# Designing a nanobody against a Streptomyces AIG2-like protein

The target is a gamma-glutamylcyclotransferase AIG2-like domain-containing protein from Streptomyces, possibly just one domain of it.

Target sequence: MTALDPHAEHLPFFVYGTLRPGERNHAAHLAGRITSHTPAHLPDTALYDGPGYPYAVETPAAGPVHGDLVTPLPTAYAAVRAALDRLEDYAPGDPHNLYERVAREVRCADGVWRRAWVYVAGERLAEGLRATGTLLPEGSWPPAADASDGGVGETLKPAPPAPPAPRTP

Starting nanobody, numbered sequentially: QVQLQESGGGLVQPGGSLRLSCIASGRTDSILSMGWFRQVPGKERTFVSGIGFSSDKTYYVNSVKGRFTISRDRAKNTVYLQMNSLKPEDTAVYYCAARSKPDGGTYWGQGTQVTVSS

Predicted structure:
Amino acid sequence: MTALDPHAEHLPFFVYGTLRPGERNHAAHLAGRITSHTPAHLPDTALYDGPGYPYAVETPAAGPVHGDLVTPLPTAYAAVRAALDRLEDYAPGDPHNLYERVAREVRCADGVWRRAWVYVAGERLAEGLRATGTLLPEGSWPPAADASDGGVGETLKPAPPAPPAPRTP
Amino acid sequence: QVQLQESGGGLVQPGGSLRLSCIASGRTDSILSMGWFRQVPGKERTFVSGIGFSSDKTYYVNSVKGRFTISRDRAKNTVYLQMNSLKPEDTAVYYCAARSKPDGGTYWGQGTQVTVSS
């Protein structure tokens, strides 16, 4: 008899916010624990801006969301998944989850579709974001800098953002 | 290449019902999802309802929950939007959209007008 849990499958992770290479949570949770990362995009998903982190909201025919597919080392897989679930405050089957970890297909830079774990907004959060959230129409976080005034040499919005919340994808 | 054809729009009084249809043709075996978006002149196209083809999970914007129902007929490659208890604020051009797997691209229909007016 096997006690197979579909949430226990060893899939790579699609990351689109603070866990992306070069972003603040990548070093804390992924550096030294992954074999590879590659650019990828997630279809059927809208991306919303938040206070120092984005939200992914499943939305058929919207997107794509741009991010990276990260593959944990086999020996580190359980530790990485536990760390990411803890970062997102996710527990399988918990009705209070703010985010859900779902298996979805992403298209990688090599053109190949791969299954990945993705943290997406749970129903309540998604409802709020669809109503009043700030959509990132390009599907990328952080949003692209507004650099159309190349000759002026000054920054229009230099103020630093508020410190990020600890719970971010 | 996916082609989408909407039908079922029209003029209806508040409280009335309409059923929109979207028939997909072409490379229909590559479709990941289909959905309905709507547009009021001068504003951006906004999501209304959609269905993912892998799980058949349905999605709705809050303003239509309980009034609109999305469904699909796999054999006919058709997605339906049953629109009940229509309100004047539902007046818009409704567009069918499909997300296609090979390139991840979105395909759009031509739109069908829904007008809710007494």

All structures and binding effects here come from computational models, and none is a laboratory measurement.

## 1. K101→I

This CDR3 substitution is predicted to impair binding severely. The binder's lysine forms a salt bridge with target E105 and rests against target W113, to which its backbone also hydrogen bonds. Isoleucine is shorter, branched and uncharged, so it cannot pair with E105, a plausible reason why the variant finds no reliable placement on the target.

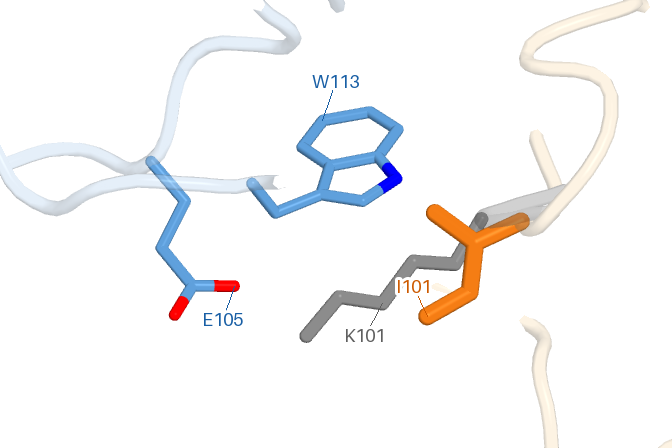
K101→I beside target E105 and W113, with the old side chain in gray, the new in orange and target residues in blue. Dashes in these pictures mark polar contacts in a single prediction; the discussion ignores those that don't recur across predictions.

## 2. P102→L

Predicted binding is improved. The CDR3 proline only grazes target R107 and W113, and leucine only grazes R107, so direct contacts do not explain the gain. Removing proline's backbone constraint may let the loop settle more comfortably. With L102, this becomes the best design so far.

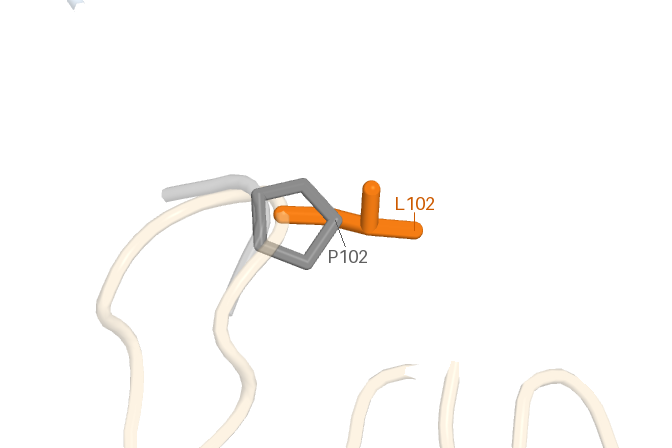
P102→L, with no target residue near enough to show.

## 3. G50→S

The variant is far inferior by the score. Binder G50, in CDR2, lies at the edge of contact with target P60, and with serine there is no convincing model of the complex. Even a small side chain may crowd this spot.

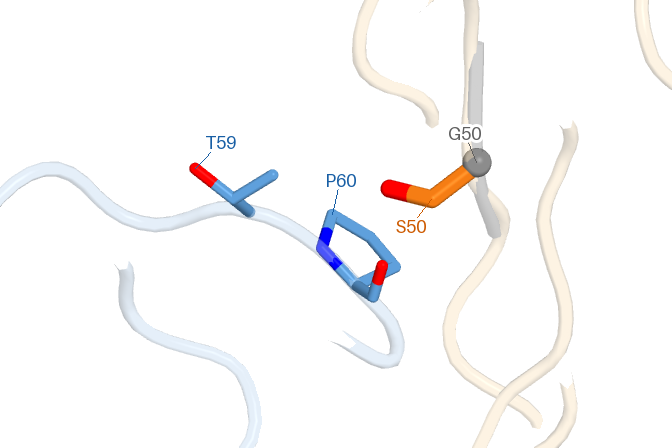
G50→S near target T59 and P60.

## 4. K101→I

Made this time alongside L102, the substitution is predicted to weaken binding sharply, leaving no dependable pose. In this background the binder's lysine lies against target W113 without the E105 salt bridge. Loss of that bridge therefore cannot be the whole explanation, and lysine's reach, flexibility or general positive charge probably matters too.

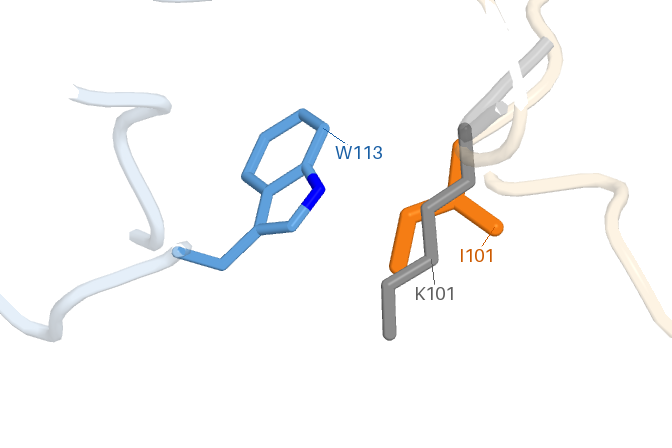
K101→I next to target W113.

## 5. K101→Y

Tyrosine is predicted to destabilize the complex greatly. An aromatic ring could in principle stack on target W113, where the lysine rests, but no credible docked structure emerges. A rigid, neutral ring seems a poor replacement for a flexible, charged chain.

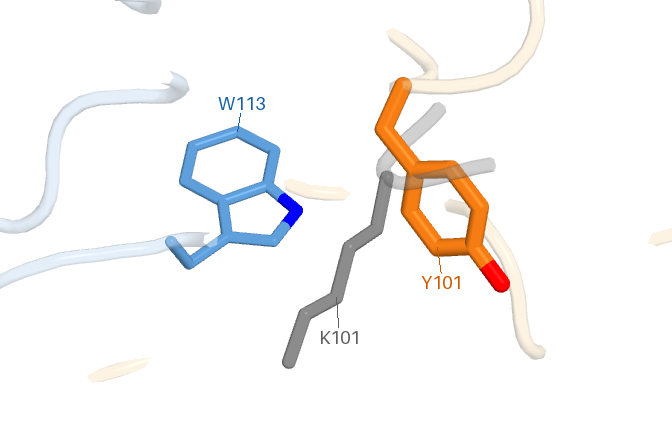
K101→Y next to target W113.

## 6. G50→V

Predicted binding is strongly reduced. Valine adds a branched group where the binder's glycine just brushes target P60, and the pose becomes uncertain. Since polar serine and nonpolar valine fare alike, the likely problem is lack of room or a backbone shape that needs glycine.

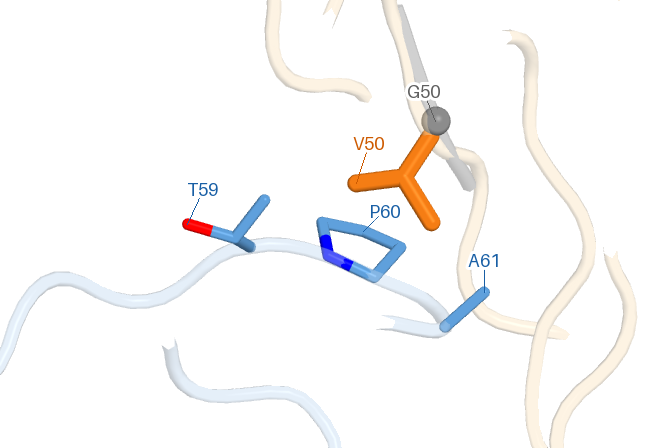
G50→V near target T59, P60 and A61.

## 7. R99→K + K101→R

Together, these CDR3 substitutions are predicted to strengthen binding. Binder K99 keeps the arginine's packing on target P43 and D44 and its hydrogen bonds to the backbone of A62 and G63, and adds contact with A61. Binder R101 still lies against target W113, and restores the E105 salt bridge and the backbone hydrogen bond to W113.

Arginine's long side chain and flat, charged tip plausibly suit a site with both an acid and an aromatic ring. Neither substitution is tested alone, so the credit belongs to the pair, and both join L102 in the best design so far.

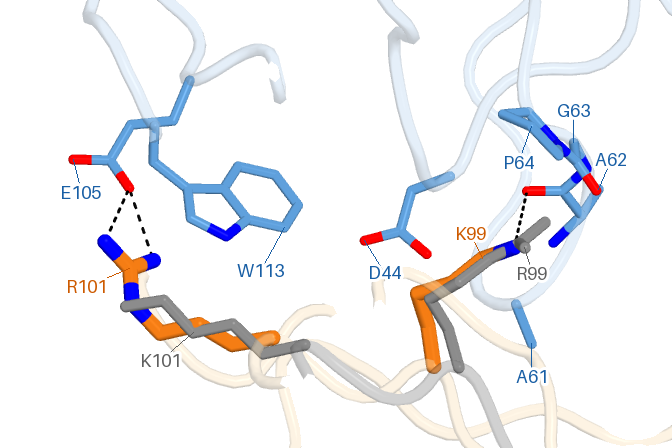
R99→K + K101→R among target D44, A61, A62, G63, P64, E105 and W113.

## 8. R101→I

This variant scores as markedly inferior. The binder gives up an arginine that engages both E105 and W113 on the target, and its position can no longer be modelled with confidence. As with the lysine, a compact hydrophobic side chain appears unable to do the same job.

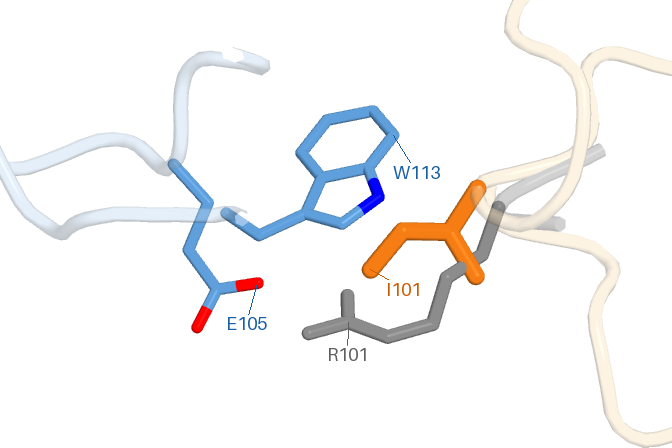
R101→I beside target E105 and W113.

## 9. R101→Y

A large loss of binding is predicted, with no trustworthy pose. Tyrosine can hydrogen bond, but cannot reproduce the arginine's charge pairing with target E105. Whatever ring contact it might offer target W113 apparently does not compensate.

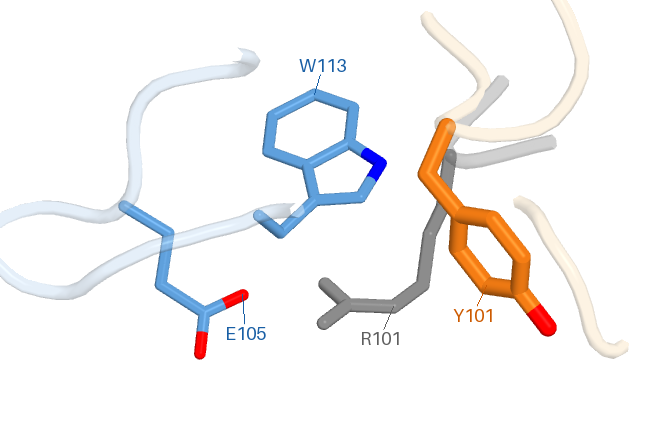
R101→Y beside target E105 and W113.

## 10. D56→N

Predicted binding is essentially unchanged. Neither aspartate nor asparagine at this CDR2 position makes a lasting contact with the target, which is consistent with its charge mattering little. The best design so far keeps D56.

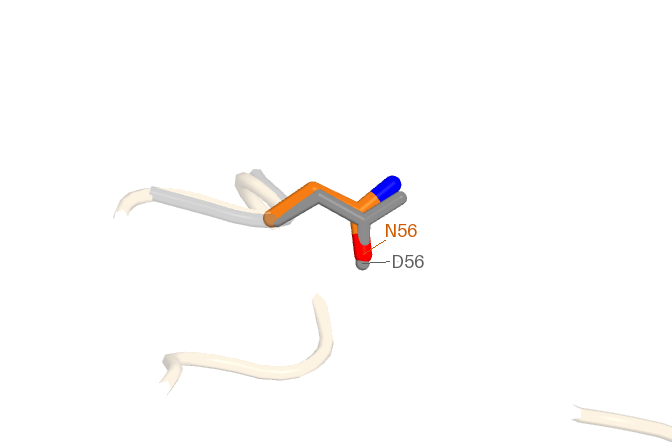
D56→N, with no target residue close enough to draw.

## 11. Y59→G

Removing this CDR2 side chain is predicted to impair binding heavily. The binder's tyrosine packs against target E58 and P60, and aromatic rings often sit well on proline. Glycine offers no such surface and may also loosen the binder's backbone, either of which could explain why no clear binding arrangement remains.

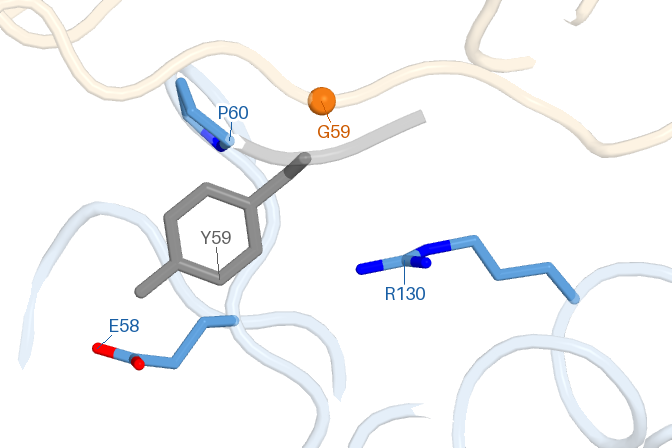
Y59→G near target E58, P60 and R130.

## 12. R101→Y + D103→S

The pair is predicted to destabilize the complex severely, and gives no reliable pose. The binder loses the arginine that meets target E105 and W113, plus a CDR3 aspartate that only skims target R107. R101→Y is similarly damaging alone, so serine does not rescue it, and serine's own effect remains unknown.

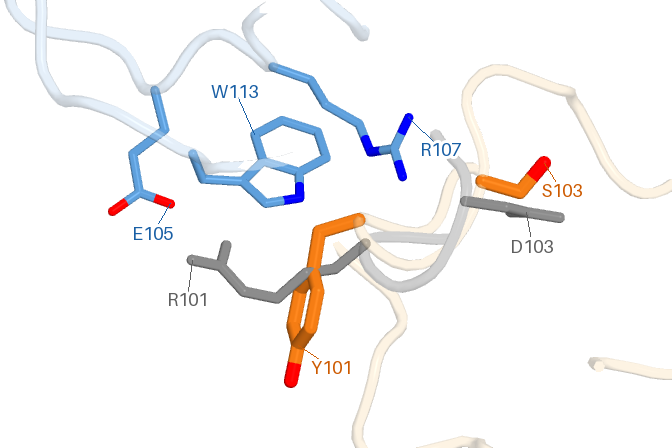
R101→Y + D103→S near target E105, R107 and W113.

## 13. A98→P

Predicted binding is drastically reduced. Binder A98, at the base of CDR3, has only marginal contact with target A61, too little to explain why the modelled pose becomes unreliable. Proline restricts the backbone and removes its hydrogen bond donor, so it may distort the loop that carries binder K99 and R101.

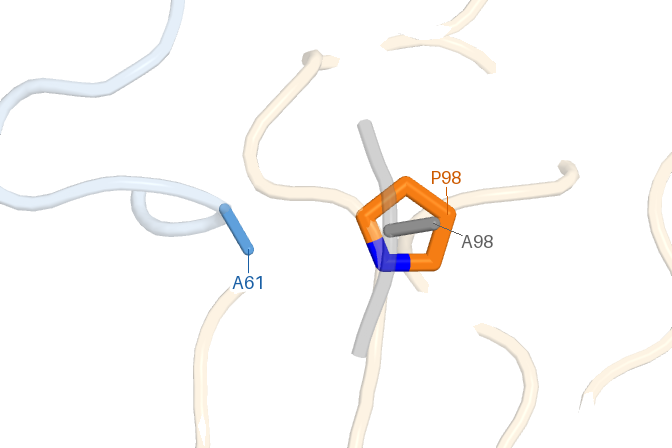
A98→P near target A61.

## 14. G104→D

This CDR3 substitution is predicted to improve binding. The glycine makes only glancing contact with target R107 and W113. Aspartate forms a salt bridge with R107, hydrogen bonds to target H41 and packs against target P64. The likely benefit is that a short acidic side chain reaches polar partners that glycine leaves unused.

The surroundings shift too. Binder F47 gains contact with target R130, and binder T106 now packs on target A61. Meanwhile, binder K99 loses contact with target P43, and binder R101 loses its backbone hydrogen bond to target W113. D104 is carried into the best design so far.

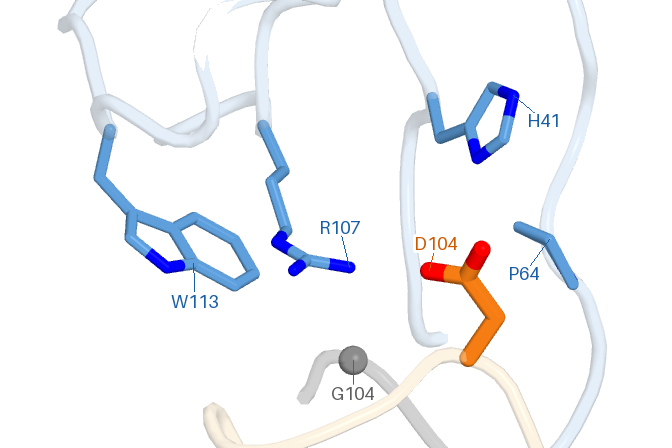
G104→D among target H41, P64, R107 and W113.

## 15. Y59→L + R101→N

These substitutions are predicted to weaken binding substantially. Binder Y59 by now both packs on and hydrogen bonds to target E58. Leucine loses those interactions, keeps contact with target P60 and picks up T59 and R130. Binder N101 rests on target W113 and regains the backbone hydrogen bond to it, but has no salt bridge with E105.

Elsewhere, binder F37 gains contact with target A62, while binder T106 loses both its hydrogen bond and its packing with target A61. The new contacts apparently do not offset the lost polar ones, though the damage cannot be assigned to either substitution alone.

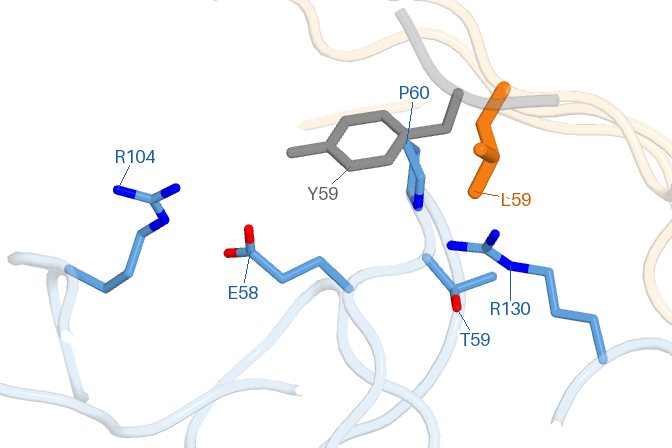
Y59→L near target E58, T59, P60, R104 and R130.

## 16. S33→I + M34→Y

By the score, this CDR1 pair is greatly inferior, and it yields no convincing pose. Binder S33 hydrogen bonds to target D44 and the backbone of A61 while packing on P60. Isoleucine adds bulk and removes the hydroxyl. Binder M34 hardly meets target P60, but tyrosine there could disturb the nanobody's own packing. Either change, or both, could be responsible.

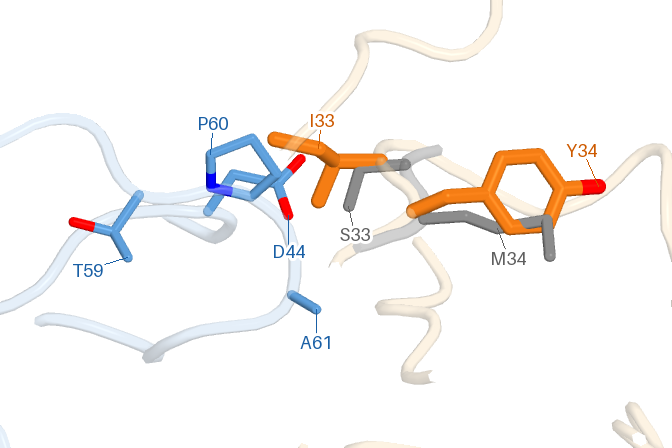
S33→I + M34→Y near target D44, T59, P60 and A61.

## What this target wants from a binder

The best design overall is variant 14, which carries R99→K + K101→R + P102→L + G104→D. It is far superior to the starting nanobody by the score, and its interface is modelled with confidence.

Final sequence: QVQLQESGGGLVQPGGSLRLSCIASGRTDSILSMGWFRQVPGKERTFVSGIGFSSDKTYYVNSVKGRFTISRDRAKNTVYLQMNSLKPEDTAVYYCAAKSRLDDGTYWGQGTQVTVSS

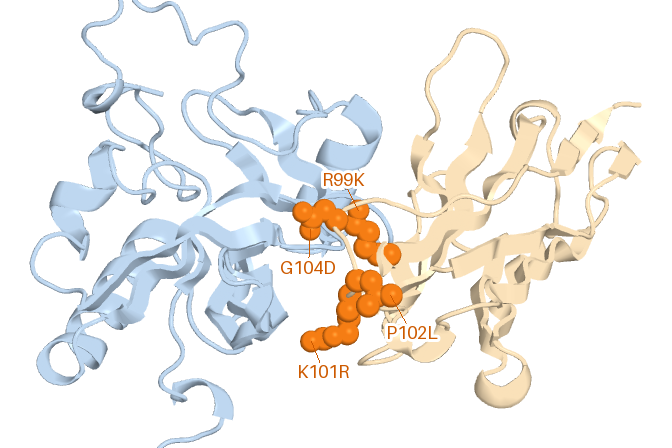
The final complex, with the target in pale blue, the binder in pale orange and the side chains that differ from the start as orange spheres.

In CDR3, the predictions favor complementary charges: a long, positive side chain at binder position 101 for target E105 and W113, and aspartate at 104 for target H41, P64 and R107. Lysine at binder 99, introduced together with R101, meets target D44, A61 and G63. Leucine is preferred to proline at binder 102, for reasons the contacts leave open.

Around the target loop from E58 to A61, the models support keeping the binder's aromatic Y59, small polar S33 and glycine at 50. Binder F47 and T106 also hold this loop, and binder K65 pairs with target E123 and E127, although these three positions are never varied. Binder K57 sits near the like-charged target R104, a possible repulsion that also goes untested.

The predictions argue against isoleucine or tyrosine at binder 101, added bulk at 50, proline at 98 and removal of the ring at 59. They also disfavor Y59→L + R101→N and S33→I + M34→Y as pairs.